# Side-chain changes in a minibinder designed against a thioredoxin

The target was a thioredoxin from Eubacteriales, a member of a family of small redox proteins.

Target sequence: MLTELTNQNYNELISADKPLVIEFYSPTCVHCKRTEAGLNEAAEELGETAIIAKCDITSQPDLAKRYDVTALPTLLFIKNGDIKNKLEGFTHKLIILDNIKRL

The site lay mainly near the target's C-terminus, where a loop carrying Gly89, Phe90 and His92 led into a helix carrying Leu94, Ile95, Leu97, Asp98, Lys101 and Arg102. His31 and Arg34, on another target helix, bordered it. The binder was a helical minibinder of 75 residues.

Starting binder sequence: EEELLKLLEELSPEEQREIVEEIREFAEEPGHSQEEYLQMDLIVELIERSGKIEELEEDEREFLREFREAVAANQ

Modelled complex:
Amino acid sequence: MLTELTNQNYNELISADKPLVIEFYSPTCVHCKRTEAGLNEAAEELGETAIIAKCDITSQPDLAKRYDVTALPTLLFIKNGDIKNKLEGFTHKLIILDNIKRL
Amino acid sequence: EEELLKLLEELSPEEQREIVEEIREFAEEPGHSQEEYLQMDLIVELIERSGKIEELEEDEREFLREFREAVAANQ
């Protein structure tokens, strides 16, 4: 199960000393479900070597605005507090893993 | 793409066929962007380069060829 990212834990997650992936989603987003399935599989494979989280844009609009989230789903790949990549739309597990391993 | 190719080379034949089915389901869903289609096209290209395509059944290979042609026609 992916960690829910909110304003309450944002600073902790972004400042961790390991890769961070954030899926921006909404409860009604159909393509988010398929992307989230791949995120869950990646999380199982990577274990504690990366943080894989999700952020509901309907409850966290300030975070969505901060990262200029204009399409769903949106994945941010973050290392050392810096955005290393941003992917919009459905993203397959293999592409997710590839991006994480490049961080 | 070199890292993605390594990931693909490690897949079992069963896992590879599962990816083909995922692409088939993707192609059947409406509303995907051109960027999403290009992403899946890259996965197909790398399956072909890896030699894994020879482990697929004829109908799976034909589907992948048709998928690649459709993506190319829309560029």

All structures and binding outcomes here were computed, and none was measured in an experiment. Each variant was made from, and compared with, the best design up to that point, called the baseline.

1. For the E36M+Q39K variant, the predicted affinity declined. In the binder's third helix, Glu36 had packed against target Gly89 and Phe90 and hydrogen-bonded to the Phe90 backbone. Binder Gln39 had hydrogen-bonded to the backbone of target Phe90 and His92 while touching Thr91 and Ile95. The variant could not be placed reliably on the target. Methionine is a poor hydrogen-bond partner, and lysine may have brought a charge too near nonpolar surface, but the two effects could not be separated. The starting design remained the baseline.

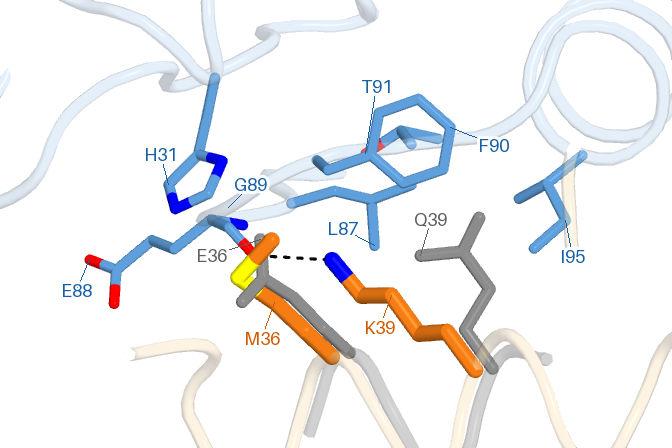
E36M+Q39K beside target Gly89, Phe90, Thr91 and Ile95, with old side chains in gray, new ones in orange and target residues in blue. These views use one predicted model apiece and draw its polar contacts as dashes; the text counts only contacts that most of the models share.

2. According to the prediction, the E22D variant bound the target better than the baseline. Glu22, in the binder's second helix, had formed a hydrogen bond with target His92. Aspartate kept that bond and also packed against the histidine. Being one methylene shorter, it probably held the same acidic group in a closer, less flexible fit. E22D was carried forward.

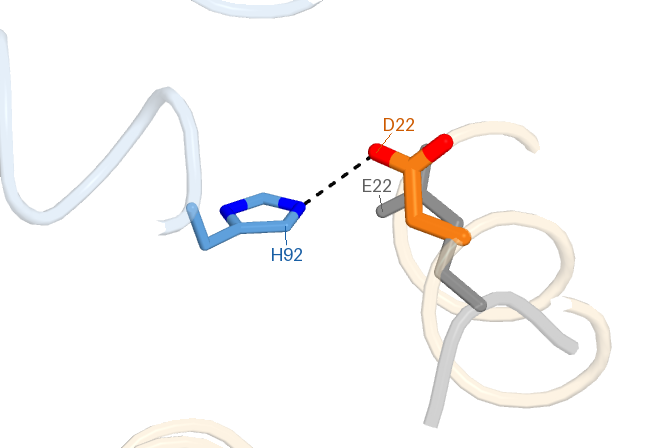
E22D beside target His92.

3. Computationally, the binder carrying E1S bound more favorably than the baseline. Glu1, at the binder's N-terminus, had only grazed target Arg102, whereas serine formed a hydrogen bond with target Asp98. A small hydroxyl donor suits a carboxylate, and removing a negative charge near Asp98 may also have helped. E1S was retained.

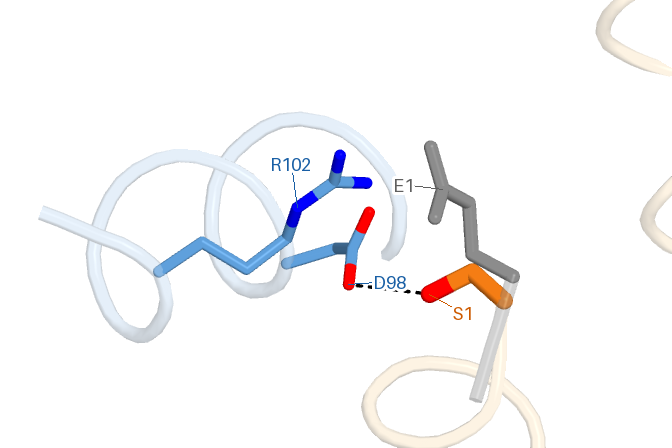
E1S with target Asp98 and Arg102.

4. The binder bearing F26L was predicted to stick to the target far less well than the baseline. Phe26, in the second helix, had packed against target Phe90. Leucine still reached that ring, but packing was lost elsewhere: binder Glu3 on target Lys101, binder Glu29 on target Arg34, and binder His32 on target Phe90. The smaller, nonaromatic side chain may have supported Phe90 less well and let the binder shift. The change was discarded.

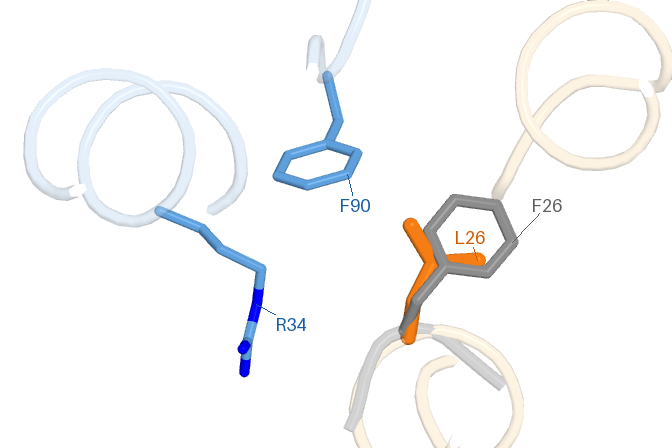
F26L with target Phe90 and Arg34.

5. For the Q39N variant, the predicted affinity held roughly steady. The shorter amide lost the hydrogen bonds that binder Gln39 had made to the backbone of target Phe90 and His92, and it made only marginal contact with Ile95. Binder Ile43 gained packing on target Leu94, while binder Ile19 and His32 lost theirs on target His92 and Phe90, respectively. Either the gain offset the losses or those hydrogen bonds contributed little. The baseline kept Gln39.

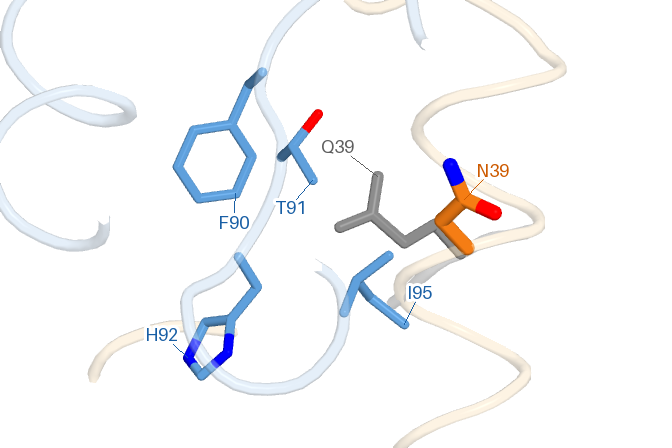
Q39N with target Phe90, Thr91, His92 and Ile95.

6. According to the prediction, the L4Y variant bound much worse than the baseline. Leu4, in the binder's first helix, had packed against target Leu94 and Asp98, with a hydrogen bond from its backbone to Asp98. With tyrosine, no dependable bound arrangement emerged. The long, rigid ring was probably too bulky for a spot where the two helices came close enough for a backbone contact. Leu4 was kept.

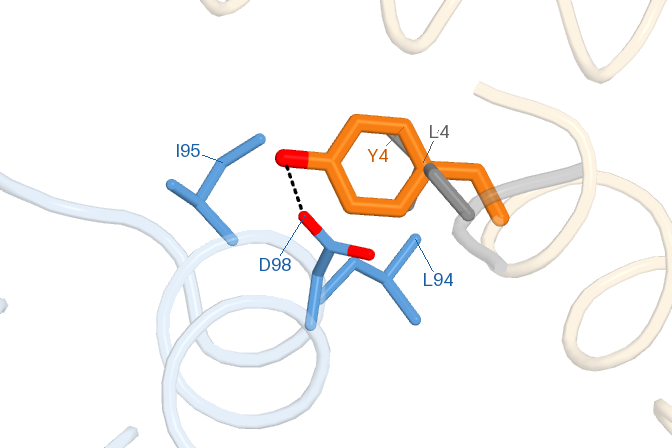
L4Y with target Leu94, Ile95 and Asp98.

7. Computationally, the binder carrying I19V compared favorably with the baseline. Ile19, in the second helix, had packed against target His92 and Leu94. Valine, also β-branched but one carbon smaller, kept only the Leu94 contact in this model. The contacts did not explain the gain, although relief of mild crowding was possible. I19V was carried forward.

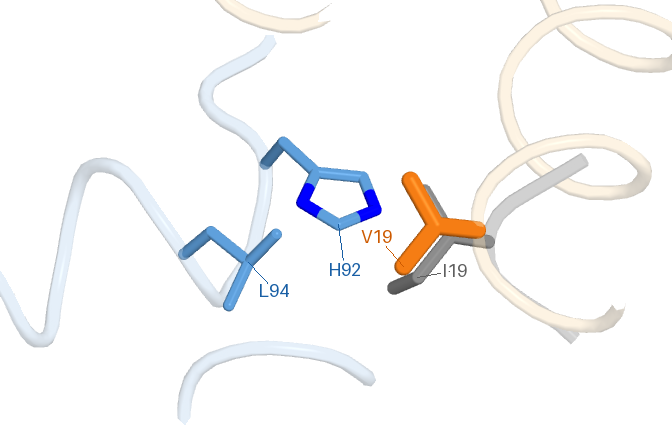
I19V with target His92 and Leu94.

8. The binder bearing Q39L was expected to stick to the target better than the baseline. Leucine gave up the glutamine's hydrogen bonds to the target backbone at Phe90 and His92 but still packed against Ile95, and binder Ile43 gained contact with target Leu94. That new contact had also appeared with Q39N without a net benefit. The likelier advantage was a nonpolar side chain facing Ile95, since leucine sheds water at less cost than an amide. Q39L joined the baseline.

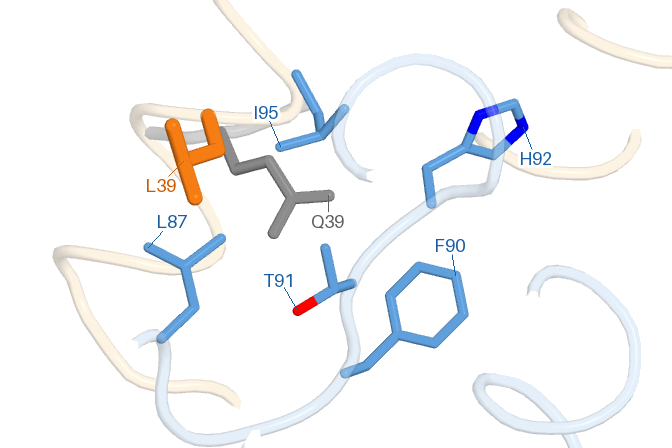
Q39L with target Phe90, His92 and Ile95.

9. For the F26W variant, the computed affinity fell. Tryptophan packed against target Phe90 as binder Phe26 had, and the contacts gave no clear reason for the decline. The larger indole may have fitted the space less well, which suggested that aromatic character alone was insufficient. Phe26 was kept.

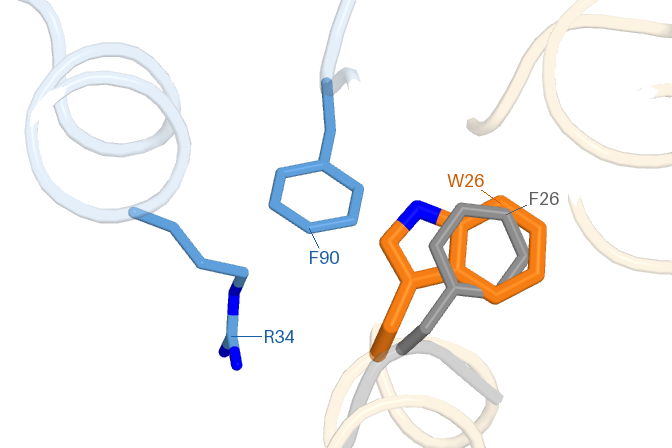
F26W with target Phe90 and Arg34.

10. According to the prediction, the E35Q variant bound about as well as the baseline. Glu35, in the binder's third helix, had no persistent contact with the target, and glutamine only brushed target Leu87 and Glu88. Removing a charge near the acidic Glu88 brought no evident benefit, probably because the position was peripheral. The change was not adopted.

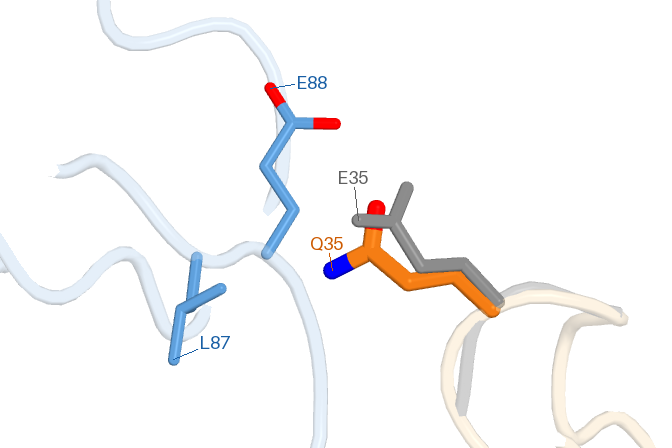
E35Q with target Leu87 and Glu88.

11. Computationally, the binder carrying R17K+A70M bound comparably to the baseline. Position 17, in the second helix, kept its positive charge, and position 70, in the fourth, gained a longer nonpolar side chain. Neither engaged the target consistently before or after, in keeping with the neutral result. Neither change was retained.

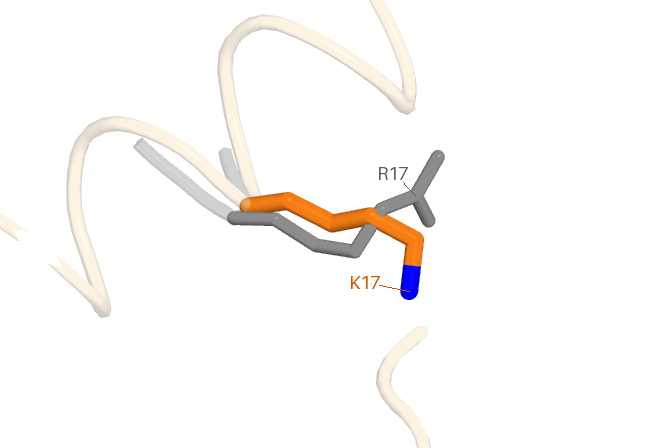
R17K, with no target residue near enough to be drawn.

12. The binder bearing E62R was predicted to stick about as well as the baseline. This charge reversal in the fourth helix lay away from the interface, and neither side chain made a lasting target contact. The baseline was unchanged.

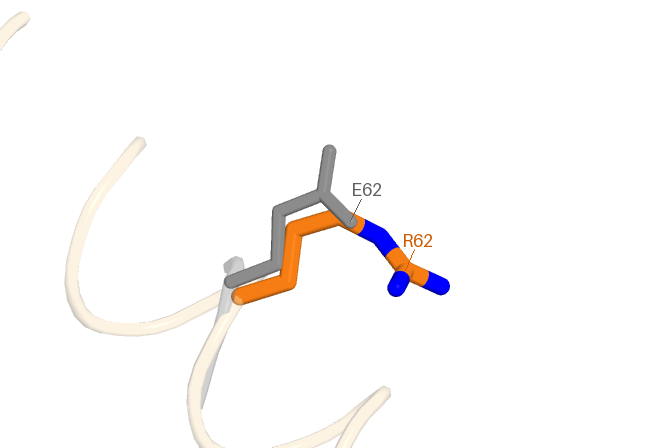
E62R, with no target residue within drawing range.

13. For the R49E variant, the predicted affinity stayed about level. This reversal ran in the opposite direction, in the third helix, and again neither residue engaged the target. Together with E62R, it suggested that single charge swaps away from the site mattered little. Arg49 was kept.

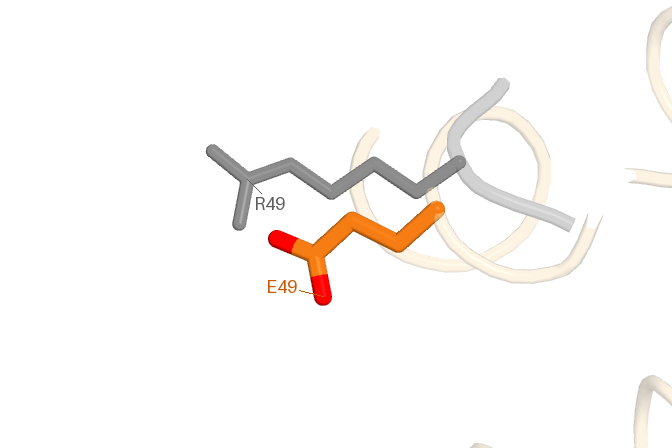
R49E, with no target residue close enough to appear.

14. According to the prediction, the L8I+L42R variant bound better than the baseline. Leu8, in the binder's first helix, had packed against target Leu94, which isoleucine touched only lightly. Position 42, in the third helix, had no regular target contact as leucine or arginine. The contacts therefore did not account for the improvement, and neither change was tested alone. Both were carried forward.

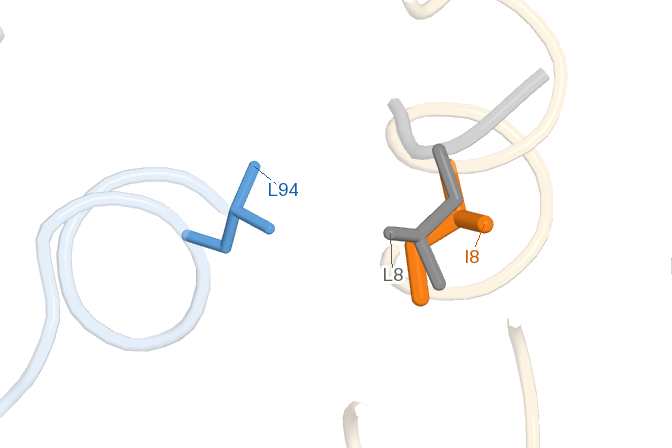
L8I beside target Leu94.

15. Computationally, the binder carrying F26Y compared unfavorably with the baseline. Tyrosine preserved the packing of binder Phe26 on target Phe90, but binder His32 lost its contact with the same ring. The added hydroxyl may have crowded this cluster or been too polar for it. The change was discarded.

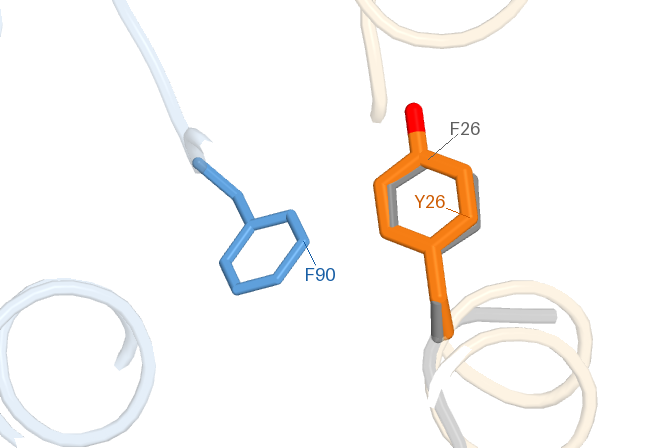
F26Y beside target Phe90.

16. The binder bearing F26L, now made from the updated baseline, was again predicted to stick less well, though the drop was less pronounced than before. Leucine still touched target Phe90, but binder Met40 no longer did. Binder Val19, which in this baseline packed on both target His92 and Leu94, lost those contacts. As in variant 4, the losses extended beyond the changed residue, suggesting that phenylalanine helped seat the wider interface. Phe26 was kept.

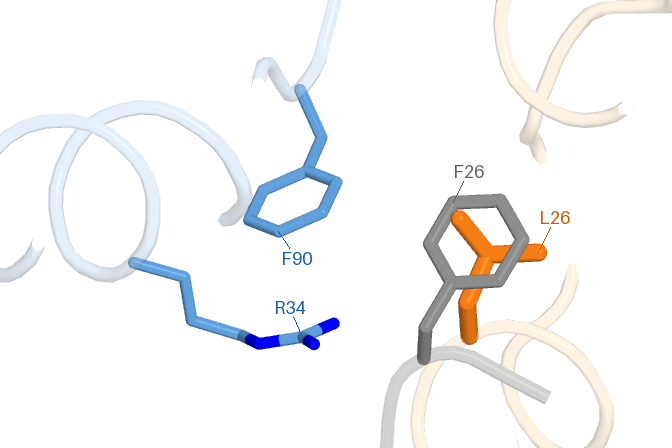
F26L in the updated baseline, with target Phe90 and Arg34.

The best design overall was variant 14, which carried E1S+L8I+I19V+E22D+Q39L+L42R. It was predicted to bind far better than the starting design, and its interface was modelled with confidence.

Final binder sequence: SEELLKLIEELSPEEQREVVEDIREFAEEPGHSQEEYLLMDRIVELIERSGKIEELEEDEREFLREFREAVAANQ

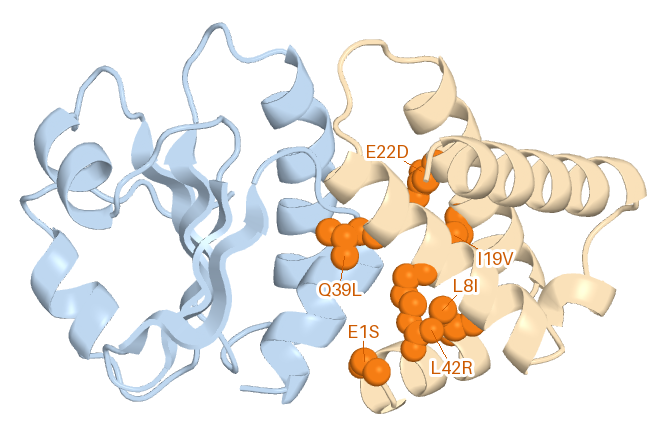
The whole final complex, with the target in pale blue, the binder in pale orange and the side chains that differ from the start as orange spheres.

The predictions favored a binder that covered target Phe90 and the nonpolar face formed by Leu94, Ile95 and Leu97. Binder Phe26, His32, Glu36 and Met40 surrounded Phe90, and phenylalanine outperformed leucine, tryptophan and tyrosine at position 26. The nonpolar face was met by aliphatic side chains at binder Leu4, Leu7, Val19 and Ile43, with valine preferred to isoleucine at position 19. Leucine was preferred to either amide at position 39, although its contact with Ile95 was not a steady feature of the final model.

Around this core, the predictions favored short polar side chains: binder Asp22 for target His92 and binder Ser1 for target Asp98. Binder Glu25 and Glu29 formed salt bridges with target Arg34, and binder Glu36 hydrogen-bonded to the target's Phe90 backbone, but none of these was changed on its own. The models argued against a bulky ring at position 4, any of the tested replacements for Phe26, and the pairing of Met36 with Lys39. Changes confined to positions without steady target contacts offered no predicted gain.